# Nanobody design against a Parcubacteria protein

The target is the tetrapyrrole biosynthesis glutamyl-tRNA reductase dimerisation domain-containing protein from the Parcubacteria group.

Target sequence: MTQNSDLLKKNILVELGLQDLAHERQLELLNKMSDLIQKRVLLRVIKSLSVAEKEEFDKLLGKENPQEIYRYLIAKVPNIEEITDEEVINFKEEIIEHVKSLNF

Starting nanobody, numbered sequentially along its chain: QVQLVESGGGLVQAGGSLRLSCAASGRTSGTYIMGWFRRAPGKEREFVATISWIGGFTFYTDSVKGRFTISRDHAKNTVSLQMNSLRPEDTAVYYCAAGGSRYLSIREEDYDYWGQGTRVTVSA

In silico complex, binder last:
Amino acid sequence: MTQNSDLLKKNILVELGLQDLAHERQLELLNKMSDLIQKRVLLRVIKSLSVAEKEEFDKLLGKENPQEIYRYLIAKVPNIEEITDEEVINFKEEIIEHVKSLNF
Amino acid sequence: QVQLVESGGGLVQAGGSLRLSCAASGRTSGTYIMGWFRRAPGKEREFVATISWIGGFTFYTDSVKGRFTISRDHAKNTVSLQMNSLRPEDTAVYYCAAGGSRYLSIREEDYDYWGQGTRVTVSA
Repeated sequence: MTQNSDLLKKNILVELGLQDLAHERQLELLNKMSDLIQKRVLLRVIKSLSVAEKEEFDKLLGKENPQEIYRYLIAKVPNIEEITDEEVINFKEEIIEHVKSLNF
Repeated sequence: QVQLVESGGGLVQAGGSLRLSCAASGRTSGTYIMGWFRRAPGKEREFVATISWIGGFTFYTDSVKGRFTISRDHAKNTVSLQMNSLRPEDTAVYYCAAGGSRYLSIREEDYDYWGQGTRVTVSA
């Protein structure tokens, strides 16, 4: 069970056997995975905000600038890197396990 | 407006290591990807590595996989390229780049801001 200790660093496309796809397809898949992880991180970090911080954050959402949103969350959520790493690990675990379950 | 300044280039023997760093200054609300490109003598500039804003997903050109590692420090607004097991064919001017798209790309036209480059020379 070395999965959790190294999973953050693992190349997910190699783990899924997709490393030989055309580079355009590999980039497309990585970008889709990044979008899903971003959503999961955002949902978790919003729960950690104070009432005042949620109100300020709601104003930032109105601007619809994702980079500004993440800069705010980095400043206000001291464990956001930890949350991000955890969600990356969880996502990789889930997709690898799902693929294994299909191969029987 | 974003200004990018590379550092860490130099002369190194084959098998050696260098760490390049790229500091971004100024404010931009549209910059989501960071990457490294290189131009070897007599060749066109080529993609080396790119990193996503969140999730830490990376993509590398085939010739550097397993030897180079790109990383990003959001607090310092820097991107780095750790280059290990260097070979003479890695000799090039290395450019840091930043784009307004949040999607990973290997295409130069998807990067809006460029540094002036830092020279890496790998001797046999």

All structures and binding outcomes here are computed predictions, untested by experiment.

## Trial 1: I to V at position 54, Y to W at position 103

Problem: Tell me if these CDR2 and CDR3 replacements compromise binding.

Solution: Yes, predicted binding is compromised. The binder's I54 rests against target Q38 and Y70, and its Y103 against target N31. Valine is shorter and tryptophan bulkier, but the variant cannot be placed reliably, so the cause is unclear. The starting design stays.

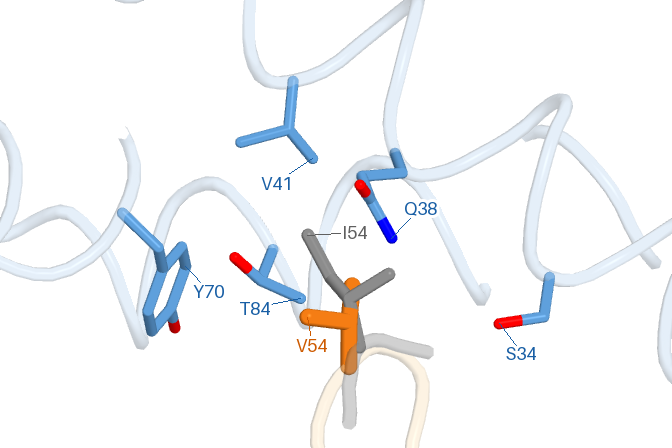
I to V at position 54, with the old side chain gray, the new one orange, and target residues including Q38 and Y70 blue. Here and below, any dashes link polar atoms that lie close in one sampled model; the text goes by what most predictions agree on, which may be fewer bonds.

## Trial 2: S to N at position 29, F to W at position 57

Problem: True or false: these CDR1 and CDR2 replacements would boost affinity.

Solution: False; predicted affinity stays about level. The binder's N29 hydrogen-bonds to target N65, while W57 keeps phenylalanine's largely hydrophobic contacts and adds target K92. Lost packing at binder I54 and F59 may offset those gains. Neither replacement is kept.

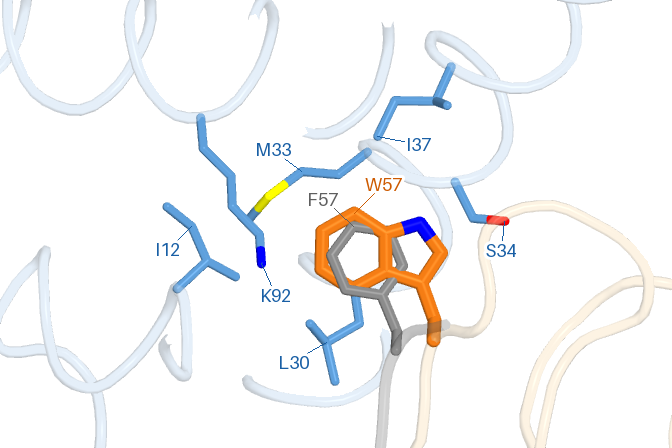
F to W at position 57, with target I12, L30, M33, I37 and K92.

## Trial 3: S to T at position 29, W to F at position 53, Y to S at position 103

Problem: Does changing all three CDRs undermine what the starting design does well?

Solution: No, the variant is predicted to keep pace, though it is not adopted. The binder's T29 hydrogen-bonds to target N65, and its ring at 53 trades target Y70 for P66. Binder S103 still meets target N31, so that contact needs no ring.

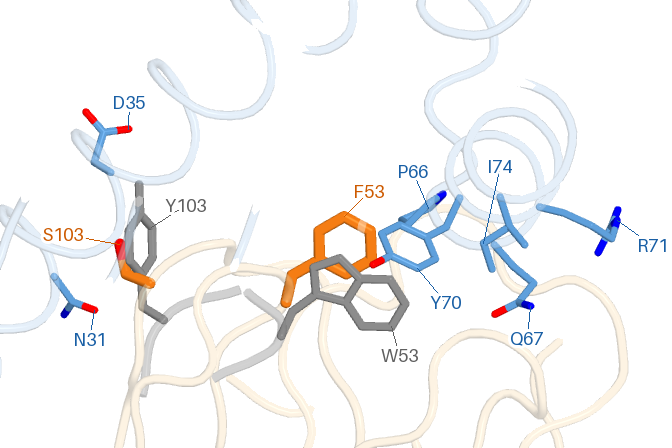
W to F at position 53 and Y to S at position 103, with target N31, P66 and Y70.

## Trial 4: W to G at position 53, Y to W at position 103, I to L at position 106

Problem: Tell me if this reshaping of CDR2 and CDR3 compromises binding.

Solution: Yes, predicted binding suffers greatly, and the starting design stays. The original side chains lie against target Y70, N31 and L27, respectively. Glycine removes an aromatic surface and may loosen CDR2, but without a dependable pose no single replacement can be blamed.

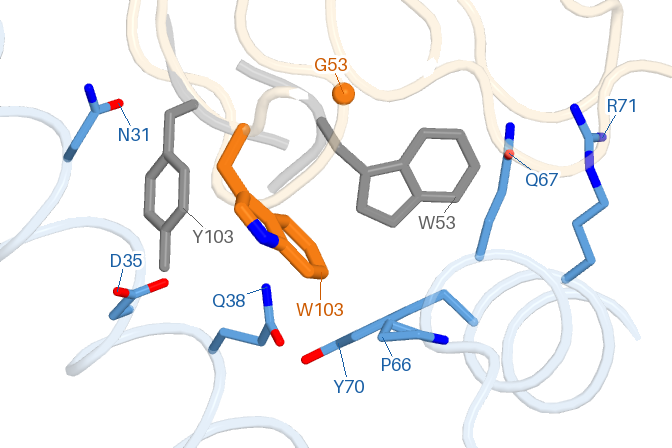
W to G at position 53 and Y to W at position 103, overlaid on the earlier pose, with target N31 and Y70.

## Trial 5: I to L at position 54, Y to T at position 103

Problem: True or false: this CDR2 and CDR3 pair would boost affinity.

Solution: True, predicted affinity goes up. The binder's L54 retains target Q38 and Y70 but loses the backbone hydrogen bond to target S34, while T103 still meets target N31. The pose shifts, letting binder T28 and Y32 hydrogen-bond to target N65 and E64. This reseating may explain the gain, despite some lost packing. Both replacements carry forward.

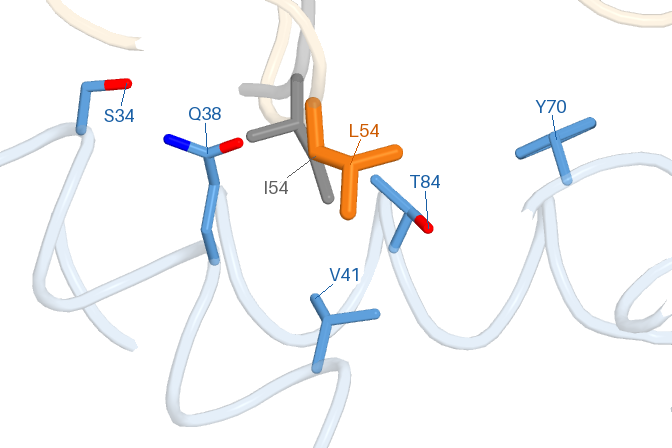
I to L at position 54, with target S34, Q38 and Y70.

## Trial 6: Y to F at position 32, G to N at position 55

Problem: Do these CDR1 and CDR2 replacements undermine the best design so far?

Solution: No, they build on it, with a large predicted gain. Lacking a hydroxyl, binder F32 gives up the hydrogen bond to target E64 and lies against P66, Q67 and Y70. Binder N55 supplies an amide that hydrogen-bonds to target S34, where glycine only grazed the surface. The pose shifts again, and binder H74 and G100 bond to target E81 and Q67. Both replacements are kept, and their effects cannot be separated.

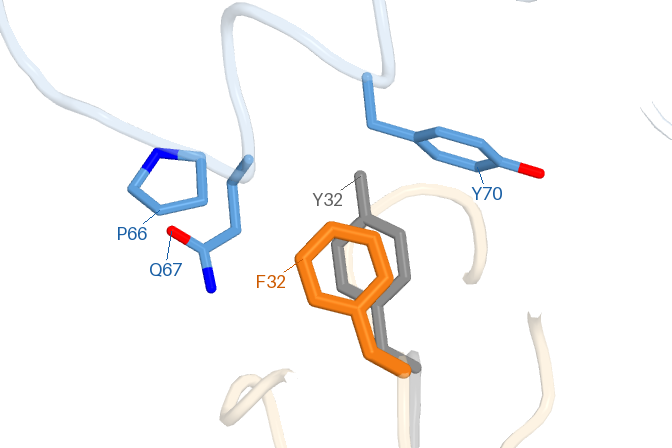
Y to F at position 32, with the old binder overlaid on the new pose beside target P66, Q67 and Y70.

## Trial 7: G to L at position 30, F to M at position 57

Problem: Tell me if these hydrophobic replacements in CDR1 and CDR2 compromise binding.

Solution: Yes, predicted binding falls sharply, and both are dropped. The binder's F57 covers target L30, M33, I37 and K92, whereas M57 reaches only M33 and S34, suggesting that a broad ring suits this patch. Binder L30 adds little contact, and binder F32 loses target P66.

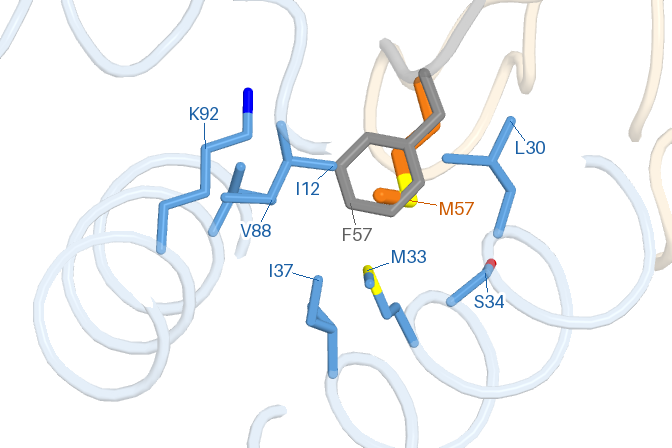
F to M at position 57, with target L30, M33, S34 and I37.

## Trial 8: N to L at position 55, F to K at position 57

Problem: True or false: these CDR2 replacements would boost affinity.

Solution: False; predicted affinity drops steeply, and neither is kept. Leucine cannot reproduce asparagine's side-chain hydrogen bond to target S34, and lysine brings charge where phenylalanine covered hydrophobic residues. Either could hurt, but no trustworthy pose emerges to check.

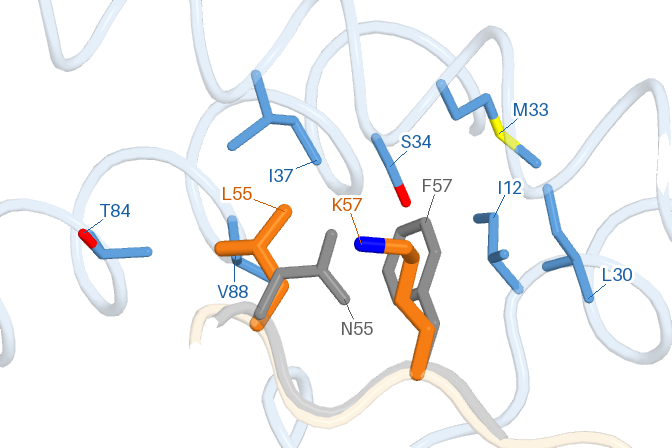
N to L at position 55 and F to K at position 57, overlaid on the earlier pose, with target M33, S34 and I37.

## Trial 9: S to D at position 29, G to S at position 100, T to Y at position 103

Problem: Do these CDR1 and CDR3 replacements undermine the best design so far?

Solution: No, they improve its predicted binding, and all carry forward. Where binder S29 merely brushed the target, D29 forms a salt bridge with target R71. Binder S100 preserves the backbone hydrogen bond to target Q67. The restored Y103 keeps target N31 and hydrogen-bonds to target D35, which also gains a salt bridge from binder R102. These polar contacts may share the credit.

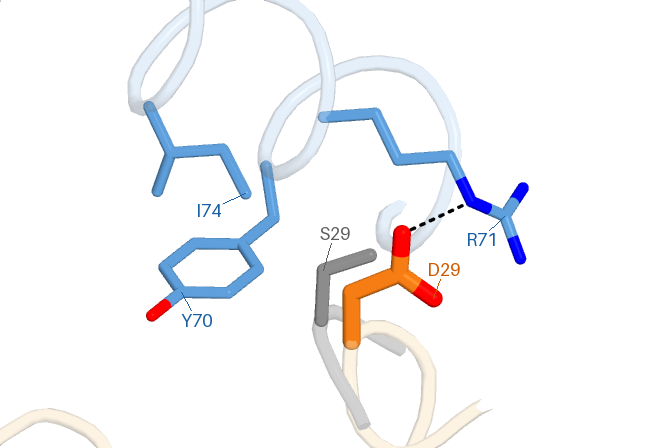
S to D at position 29, with target Y70, R71 and I74.

## Trial 10: W to Y at position 53, L to S at position 54

Problem: Tell me if these smaller CDR2 side chains compromise binding.

Solution: Yes, modelled binding weakens, so neither is kept. Binder position 53 loses an already faint contact with target Y70. Binder L54 packs against that ring, whereas S54 only skims target T84, so lost hydrophobic contact is a plausible cause.

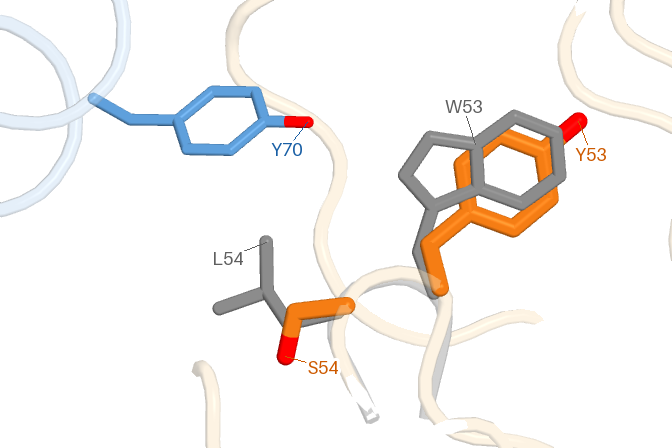
W to Y at position 53 and L to S at position 54, with target Y70.

## Trial 11: L to Y at position 54, S to I at position 100, L to Y at position 104

Problem: True or false: these larger CDR2 and CDR3 side chains would boost affinity.

Solution: False; predicted affinity is far lower, and all are discarded. The binder's L54 and L104 sit against target Y70 and L30, and its S100 backbone bonds to target Q67. Extra bulk may crowd these sites, though the variant's placement is too uncertain to tell.

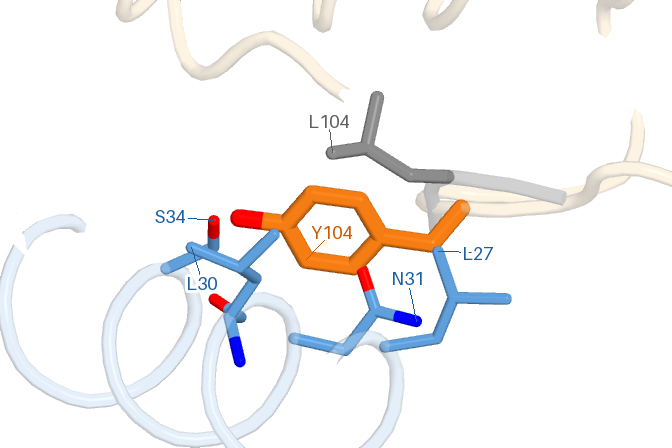
L to Y at position 104, overlaid on the earlier pose, with target L27, L30 and N31.

## Trial 12: Y to R at position 103, L to I at position 104

Problem: Does this CDR3 pair undermine the best design so far?

Solution: No, it keeps pace in the predictions, without being adopted. Binder R103 retains target N31 but loses D35, despite their opposite charges. Binder I104 keeps the backbone bond to target N31 and packs there instead of on L30. Tyrosine's hydrogen bond appears dispensable here.

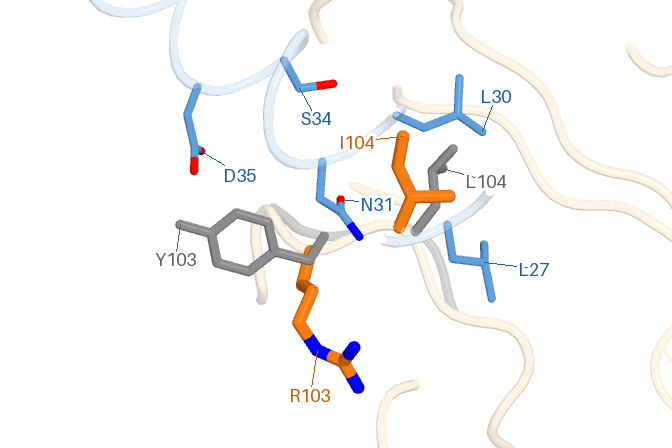
Y to R at position 103 and L to I at position 104, with target L30, N31 and D35.

## Trial 13: D to G at position 29, G to S at position 30

Problem: Tell me if these CDR1 replacements compromise binding.

Solution: No, predicted binding is essentially intact, though neither is kept. The binder loses both D29's salt bridge to target R71 and G30's backbone bond to target Q67. The contacts do not explain this tolerance, which cautions against crediting D29 alone for trial 9.

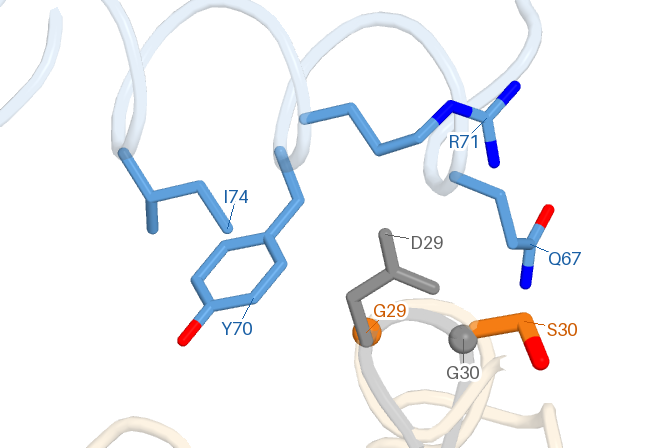
D to G at position 29 and G to S at position 30, with target Q67, Y70 and R71.

## Trial 14: G to F at position 30, L to N at position 54

Problem: True or false: this CDR1 and CDR2 pair would boost affinity.

Solution: False; computed affinity goes down, and both are dropped. Binder F30 packs against target Q67 and R71 but loses glycine's backbone bond, and binder F32 loses target P66 and Q67. The polar N54 hardly reaches target Y70. The new contacts seem not to repay these losses.

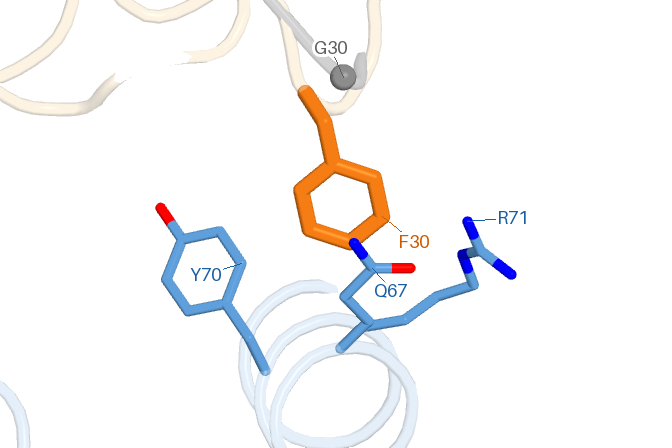
G to F at position 30, with target Q67, Y70 and R71.

## Trial 15: F to Y at position 57, S to R at position 100, Y to F at position 103

Problem: Do these CDR2 and CDR3 replacements undermine the best design so far?

Solution: Yes, they weaken predicted binding, and none is kept. Binder Y57 retains the hydrophobic patch and adds target I12, while R100 keeps the backbone bond to target Q67. Binder F103 loses target D35, but trial 12 tolerates that loss, so the contacts leave the decline unexplained.

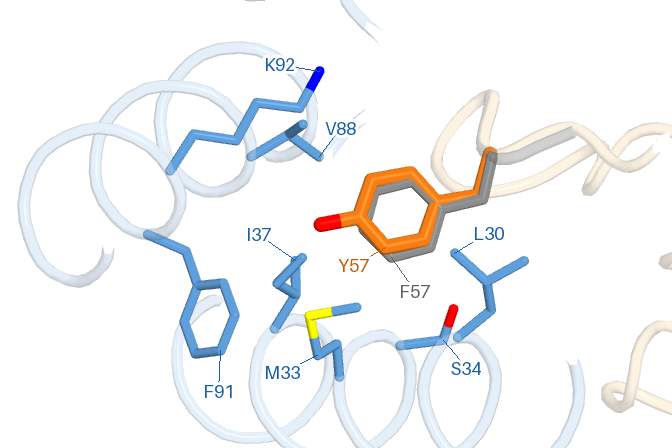
F to Y at position 57, with target L30, M33 and I37.

## Trial 16: R to Y at position 27, F to S at position 32

Problem: Tell me if this CDR1 pair compromises binding.

Solution: Yes, binding is predicted to weaken, and the pair is dropped. Replacing binder R27 removes a like charge near target R71, but neither new residue holds a steady contact. Losing the ring against target P66, Q67 and Y70, along with backbone bonds from binder G30 and S100, probably outweighs any relief.

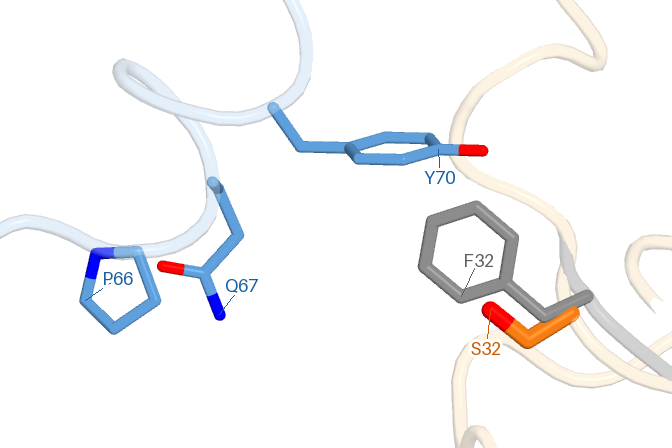
F to S at position 32, with target P66, Q67 and Y70.

## Trial 17: L to V at position 54, N to L at position 55

Problem: True or false: these aliphatic CDR2 replacements would boost affinity.

Solution: False; predicted affinity falls a long way, and neither is kept. Binder V54 still meets target Y70. Binder L55 packs against target S34, I37, Q38 and V88 but loses the hydrogen bond to S34. This suggests the site prefers a polar partner, although valine may contribute to the loss.

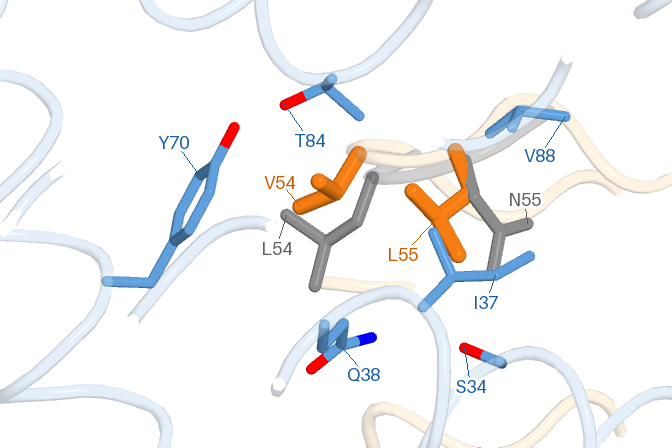
L to V at position 54 and N to L at position 55, with target S34, I37 and Y70.

## Trial 18: F to Y at position 32, Y to T at position 103

Problem: Does revisiting these CDR1 and CDR3 residues undermine the best design so far?

Solution: Yes, predicted binding declines, and both are discarded. Binder Y32 holds target Y70 but loses P66 and Q67, and T103 loses target D35. The backbone bonds from binder G30 and S100 to target Q67 also vanish, hinting that the added hydroxyl at 32 fits this pose poorly.

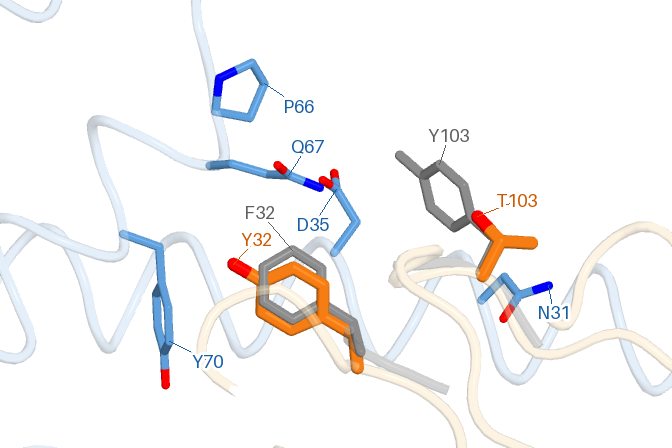
F to Y at position 32 and Y to T at position 103, with target D35, P66, Q67 and Y70.

## What this target wants from a binder

The best design overall comes from trial 9 and is predicted to bind far better than the start. It carries D29, F32, L54, N55 and S100, with the original Y103 restored.

Final sequence: QVQLVESGGGLVQAGGSLRLSCAASGRTDGTFIMGWFRRAPGKEREFVATISWLNGFTFYTDSVKGRFTISRDHAKNTVSLQMNSLRPEDTAVYYCAAGSSRYLSIREEDYDYWGQGTRVTVSA

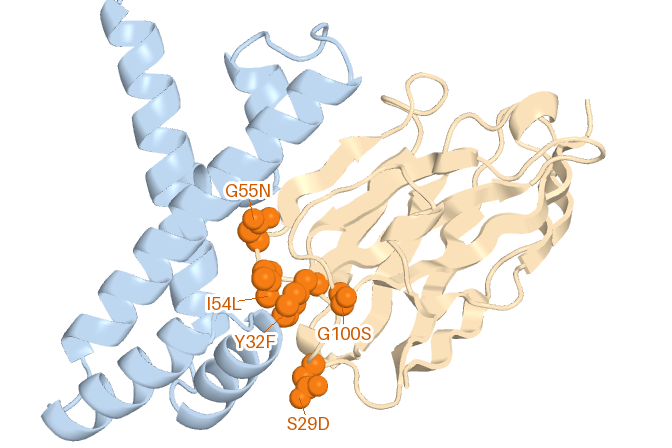
The final complex, with the target pale blue, the binder pale orange, and side chains that differ from the start as orange spheres.

The predictions favor hydrophobic cover on two helical surfaces of the target. On one, binder F32 spreads across target P66, Q67 and Y70, with binder L54 also against Y70. On the other, an aromatic ring at binder position 57 covers target L30, M33 and I37, while binder F59, L104 and I106 extend the packing over target L27 and L30.

They also favor polar partners around that packing: binder N55 for target S34, and backbone hydrogen bonds to target Q67 and N31. Binder D29, framework R72 and R102 form salt bridges with target R71, D85 and D35, respectively, although the first appears dispensable. Binder positions 29 and 103 accept several kinds of side chain.

Because the replacements come in groups, individual preferences remain inferences. Within that limit, the predictions favor avoiding bulky residues at binder position 30, small polar ones at 32 or 54, leucine at 55, methionine or lysine at 57, and tryptophan at 103.